The target is a TNase-like domain-containing protein from Alphaproteobacteria.

Target sequence: MLLQQGLARAFPLDDIPMLNDALYAAEATARAQNIGFWASARNALYAAGDEAVMAQKAGEFAIVTGPIRSATKVDGTVYLNFGDDWRTDFTIRLLWPIRRTLPKGQRDPSWWAHKTVEVRGVLEDLNGPLVTPLAPAQIRVLPASPTRQSDPAP

Starting nanobody, numbered sequentially along its chain: EVQLAESGGGLVEPGGSLRLSCAASGRISDLYSVGWGRQAPGKQRELVATIFDNGIINYVDSVKGRFTISRDNAKNTVYLQMNSLKPEDTAVYYCNARTRGGKYNGDTSWGQGTQVTVSS

All structures and effects on binding described here were computed, and none was measured in an experiment.

## Phenylalanine at 56

The first mutant, I56→F in CDR2, was expected to be a weaker binder than the starting design. The isoleucine had rested against the target's L95, P97 and L134. With phenylalanine, no reliable complex was predicted, so the new contacts are unknown. A rigid ring may have been too bulky for this hydrophobic patch.

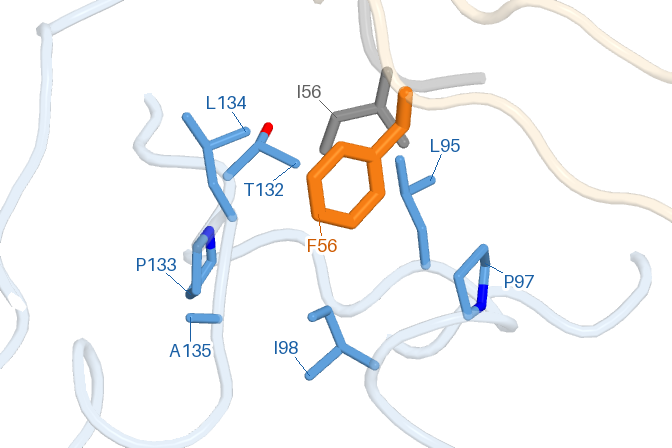
I56→F near the target's L95, P97, I98 and L134, with the old side chain in gray, the new one in orange and target residues in blue. The close-ups each come from a single predicted structure, whose polar contacts are dashed; the description keeps to bonds found in a majority of the models.

## Valine at 54, aspartate at 58

N54→V/N58→D, both in CDR2, gave a mutant expected to be a much stronger binder than the start. N54 had only grazed the target, whereas valine packed against its T132 and L134. D58 kept the asparagine's contact with target P97 and added a salt bridge to target R100. Nearby, the binder's Y32 gained a hydrogen bond to T77, F52 reached P97, and I56 reached I98.

Both replacements made chemical sense, one meeting a greasy surface and the other a positive charge, but their contributions could not be separated. This became the best design so far.

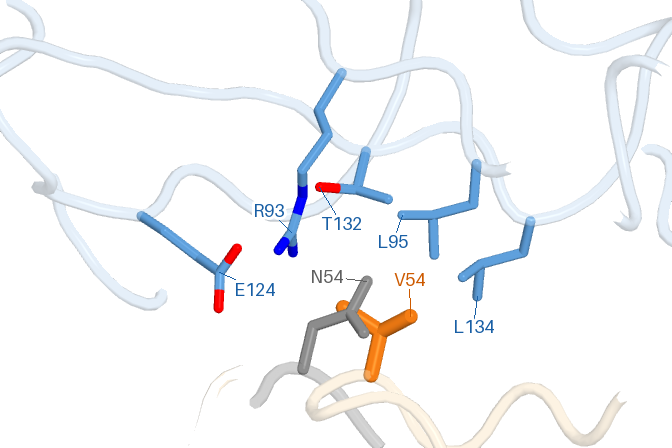
N54→V with the target's R93, L95, E124, T132 and L134.

## Phenylalanine at 103

With K103→F in CDR3, the nanobody was expected to be a weaker binder than the best design so far. Lysine and phenylalanine both lay against the target's W86, so the contacts did not explain the decline. The replacement was dropped.

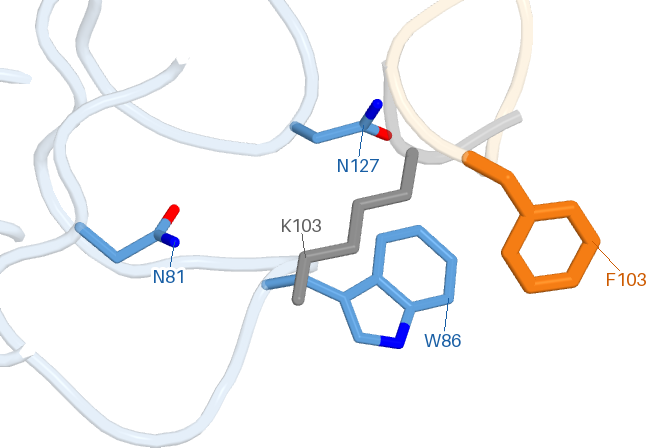
K103→F with the target's N81, W86 and N127.

## Leucine at 56

I56→L was expected to make a stronger binder. Isoleucine was by now touching the target's P97, I98 and L134, and leucine held all of these while also reaching L95. The backbone of the binder's Y59 gained a hydrogen bond to target R100 as well. Leucine is the same size as isoleucine but branches farther from the backbone, which probably suited the shape of the patch. It was carried forward.

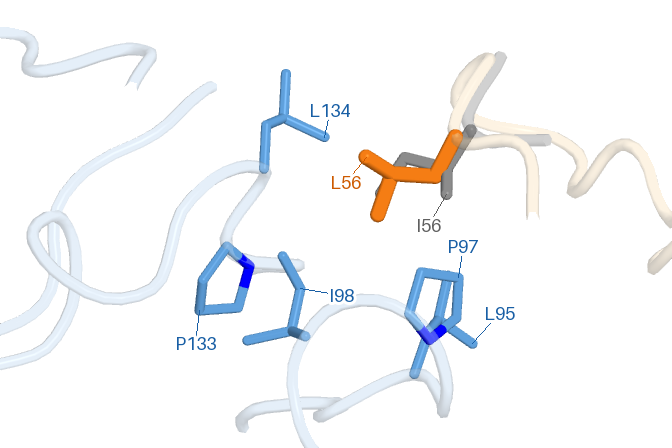
I56→L among the target's L95, P97, I98, P133 and L134.

## Threonine at 58

The D58→T mutant was expected to be a weaker binder. Aspartate had packed against the target's P97 and R100 and formed a salt bridge with the arginine. Threonine touched W96 and P97 but let go of R100, suggesting that the extra packing on W96 was poor compensation for losing the arginine. D58 stayed.

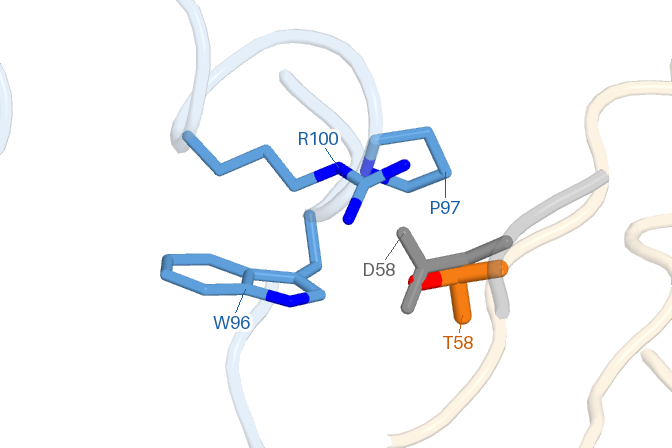
D58→T beside the target's W96, P97 and R100.

## Valine at 57

I57→V in CDR2 was expected to leave binding about the same. Either side chain merely brushed the target's P97, so removing a methyl group probably had little to disturb. The best design so far kept its isoleucine.

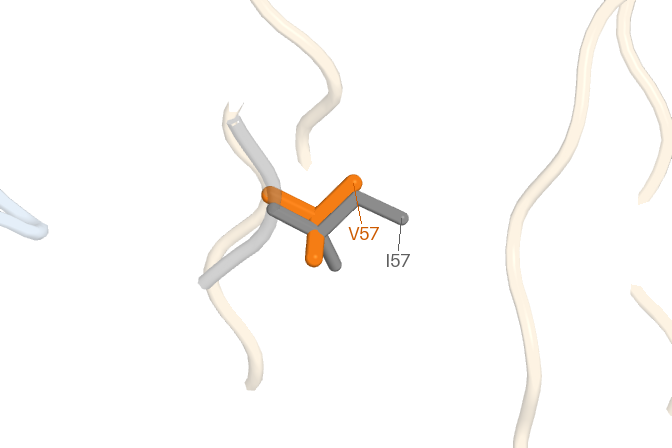
I57→V, with no target residue close enough to be drawn.

## Glutamate at 102

A stronger binder was expected from G102→E in CDR3. Glycine had made only glancing contact with the target's L126 and N127. Glutamate packed against target W86 and hydrogen-bonded to N127 through its own backbone, while the binder's Y104 gained a hydrogen bond to N81. No salt bridge appeared, so the benefit may have come from added surface and a better-seated loop more than from charge. E102 joined the best design so far.

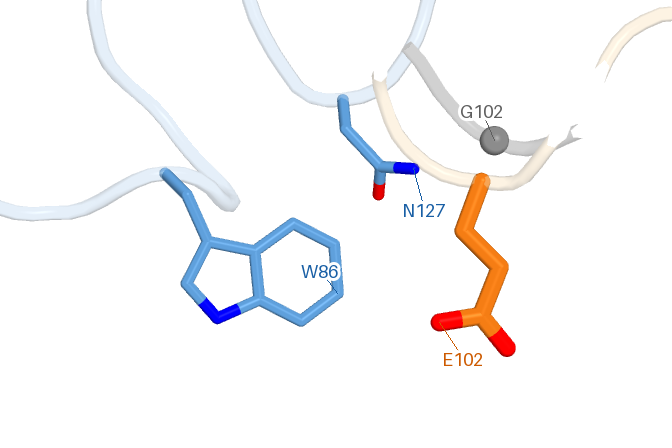
G102→E with the target's W86 and N127.

## Asparagine at 58, leucine at 104

D58→N/Y104→L was expected to be a weaker binder. N58 touched the target's W96 and P97 and traded the salt bridge with R100 for a hydrogen bond. In CDR3, Y104 had covered the target's T72, V74 and Y79 and hydrogen-bonded to N81, but leucine retained only Y79. The binder's N105 also lost its hydrogen bond to the backbone of V74, although K103 gained some to the backbones of D89 and N127.

Losing tyrosine's broad ring and hydroxyl was a plausible cause, though the replacement at 58 may have contributed. Neither was kept.

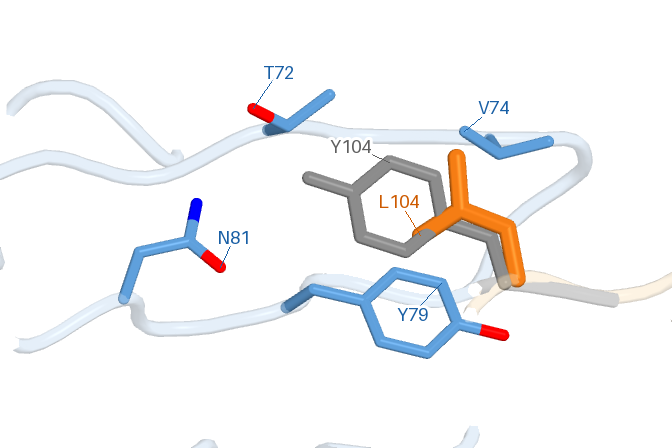
Y104→L over the target's T72, V74, Y79 and N81.

## Valine at 59, tyrosine at 98

The mutant carrying Y59→V/R98→Y was expected to be a weaker binder. In CDR2, V59 lacked the backbone hydrogen bond that Y59 had made to target R100. In CDR3, Y98 still leaned on target D75 but could not reproduce the arginine's salt bridge. The binder's N105 gained a hydrogen bond to D75 and lost the one to V74's backbone, and Y104 lost its bond to N81. Either replacement could have been responsible, and both were set aside.

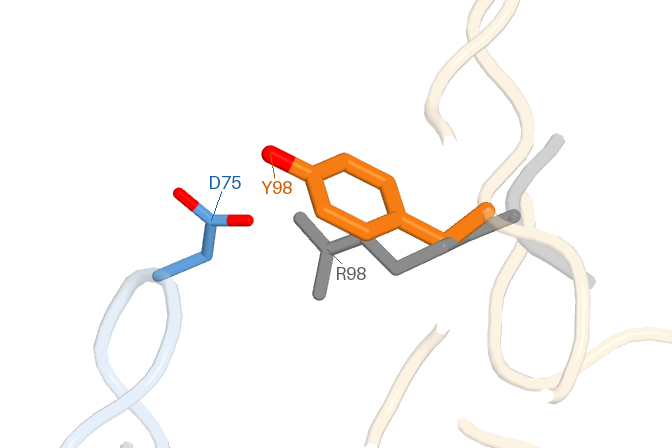
R98→Y next to the target's D75.

## Valine at 52, phenylalanine at 56

F52→V/L56→F, both in CDR2, was expected to be a much weaker binder. F52 had packed on the target's L95 and P97, and L56 on those residues plus I98 and L134. The mutant could not be placed on the target with confidence. Shrinking one side chain while enlarging the other may have spoiled their shared fit, and the pair was discarded.

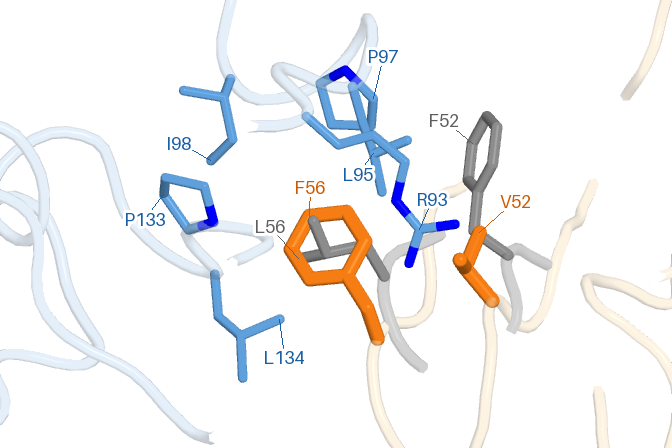
F52→V/L56→F near the target's L95, P97, I98 and L134.

## Replacements at 52, 58 and 108

Together, F52→W/D58→N/T108→E gave a mutant expected to be a stronger binder. The larger ring of W52 kept the target's L95 and P97 and extended to W96. N58 also packed on W96, leaving P97 and holding target R100 by a hydrogen bond in place of the salt bridge. Position 108 in CDR3 had no lasting contact before or after, and the binder's Y32 lost its contact with L95.

Wider hydrophobic coverage by tryptophan was a reasonable explanation, but that replacement was not tested alone. All three entered the best design so far.

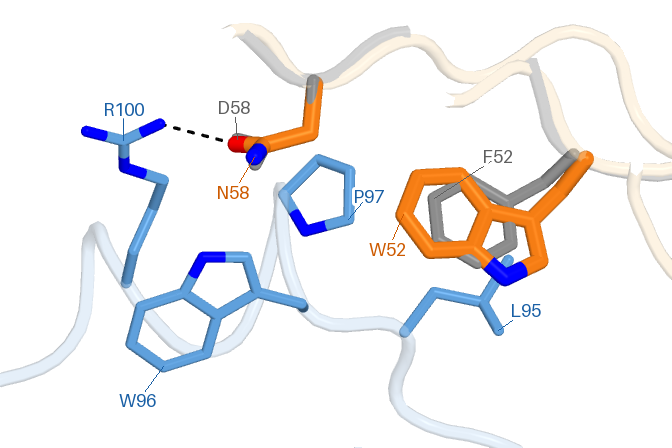
F52→W/D58→N with the target's L95, W96, P97 and R100.

## Phenylalanines at 56 and 59

With L56→F/Y59→F, a much weaker binder was expected. F56 touched the target's L95, I98 and L134, as leucine had, and P97 besides. However, F59 lacked the backbone hydrogen bond to target R100, the binder's N58 came away from W96, and its framework K64 sat close to the like-charged R100.

The ring at 56 may have pushed CDR2 out of register, which would fit the poor showing of the other F56 mutants, though a role for F59 could not be excluded. Neither was retained.

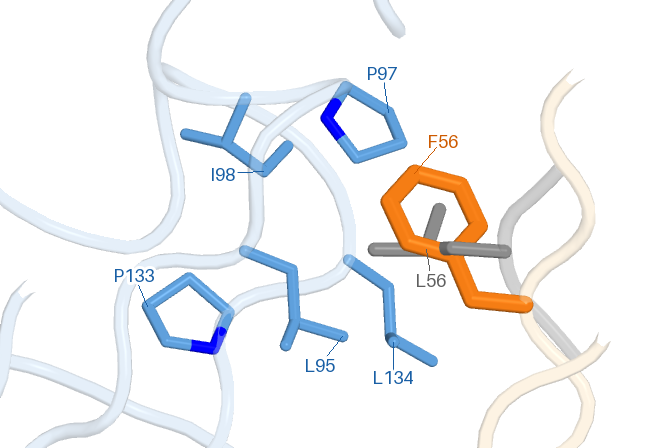
L56→F among the target's L95, P97, I98, P133 and L134.

## Lysine at 32, histidine at 98

Y32→K/R98→H was expected to yield a weaker binder. In CDR1, Y32 had hydrogen-bonded to the target's T77 and Y79 and packed on R93, and lysine preserved only the bond to Y79. Histidine, shorter than arginine and mostly uncharged, hardly reached target D75, so the salt bridge disappeared.

The binder's L56 regained P97, but CDR3 lost the links from E102 to target N127, K103 to D89 and N105 to V74. The loop seemed to have loosened, through one replacement or both, and the mutant was dropped.

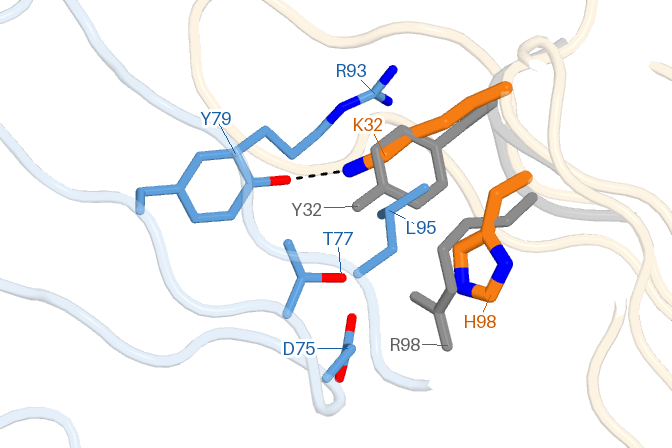
Y32→K/R98→H with the target's D75, T77, Y79, R93 and L95.

## Aspartate at 58

N58→D on its own was expected to be neither a stronger nor a weaker binder. Asparagine had packed on target W96 and hydrogen-bonded to R100. Aspartate packed on both, hydrogen-bonded to W96 and restored the salt bridge to R100. In this setting, a hydrogen bond to the arginine apparently served about as well as a charge pair, perhaps because a charged group costs more to pull out of water. N58 remained.

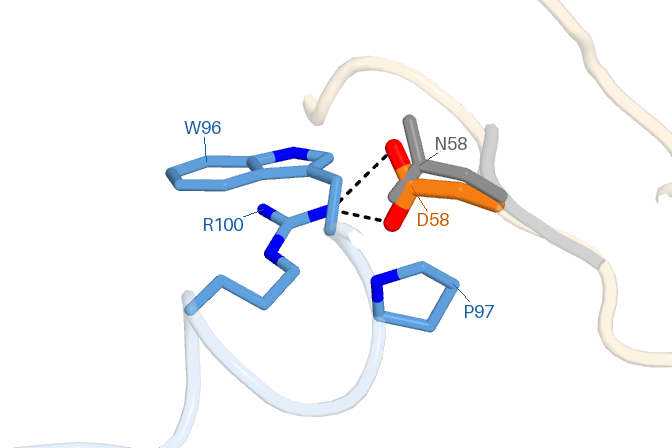
N58→D beside the target's W96, P97 and R100.

## Tryptophan at 54

The V54→W mutant was expected to be a much weaker binder. Valine had sat against the target's T132 and L134, while tryptophan produced no trustworthy arrangement of the complex. The site probably had room for a small hydrophobic group but not an indole, and valine was kept.

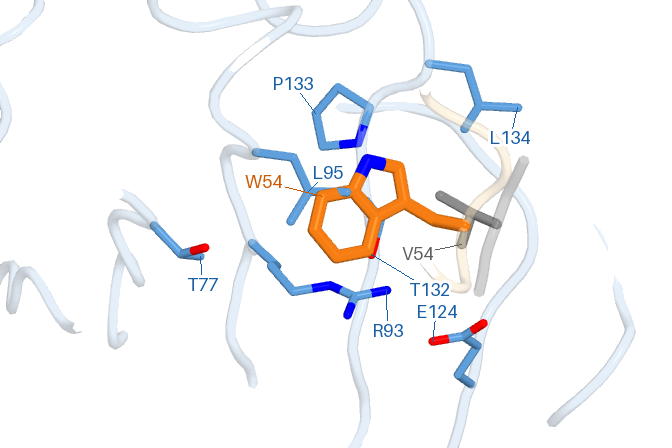
V54→W, superimposed on the earlier design's pose, with the target's R93, L95, E124, T132 and L134.

## Asparagine at 53

D53→N in CDR2 was expected to be a weaker binder. Aspartate had formed a salt bridge with target R93 while lying near the like-charged E124. Asparagine hydrogen-bonded to both, and the binder's own R100 gained a salt bridge to E124. However, the binder's K103 lost its salt bridge to D89, and K64 came near the target's R100. The charge pair with R93 seemed to be worth more than relief from the repulsion, so D53 stayed.

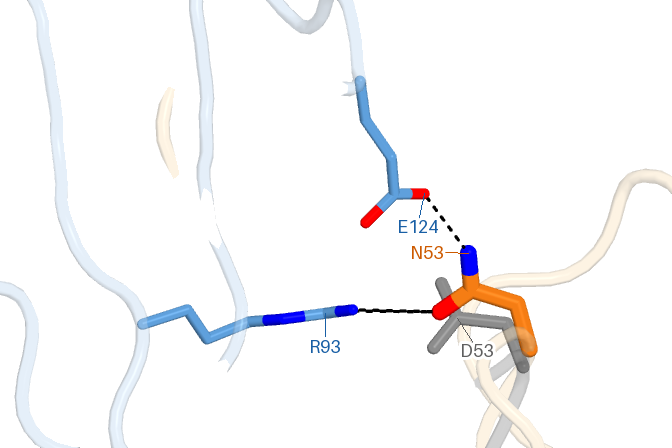
D53→N with the target's R93 and E124.

## The final design and the target's preferences

The best design overall carried F52→W/N54→V/I56→L/G102→E/T108→E, with position 58 back at its original asparagine. It was expected to be a much stronger binder than the start, and its interface was predicted with confidence.

Final sequence: EVQLAESGGGLVEPGGSLRLSCAASGRISDLYSVGWGRQAPGKQRELVATIWDVGLINYVDSVKGRFTISRDNAKNTVYLQMNSLKPEDTAVYYCNARTRGEKYNGDESWGQGTQVTVSS

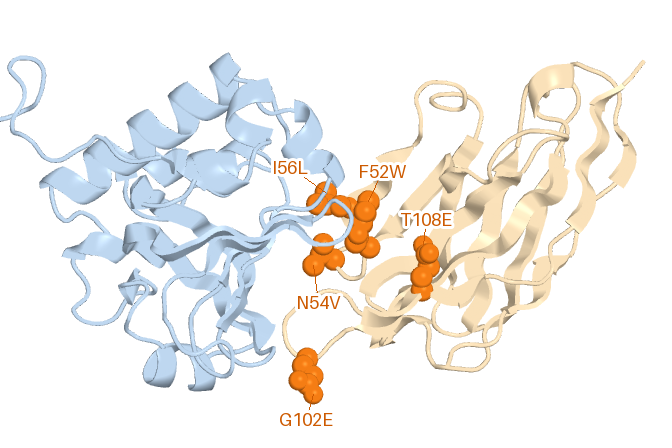
The final complex, with the target in pale blue, the binder in pale orange and side chains that differ from the start as orange spheres.

The predictions favored a CDR2 closely fitted to the target's hydrophobic surface around L95, W96, P97, I98 and L134. That meant a large aromatic at binder position 52, a small hydrophobic residue at 54 and leucine at 56. At the polar margins, they favored aspartate at 53 for target R93, and asparagine or aspartate at 58 for target R100, which also engaged the binder's Y59 backbone and framework D61.

In CDR3, the favored design used R98 to pair with target D75, E102 and K103 to cover W86, and K103 to reach D89. Its Y104 and N105, along with Y32 in CDR1, supplied packing and hydrogen bonds on the target strands around V74 and Y79. Support for the side chains at 32, 52, 59, 98 and 104 came from combined replacements and was less certain.

The predictions argued against tryptophan at 54, phenylalanine at 56 or 103, threonine at 58 and neutralizing D53 to asparagine. Overall, they favored side chains sized to their sites, with the charge pairs to the target's R93 and D75 left intact.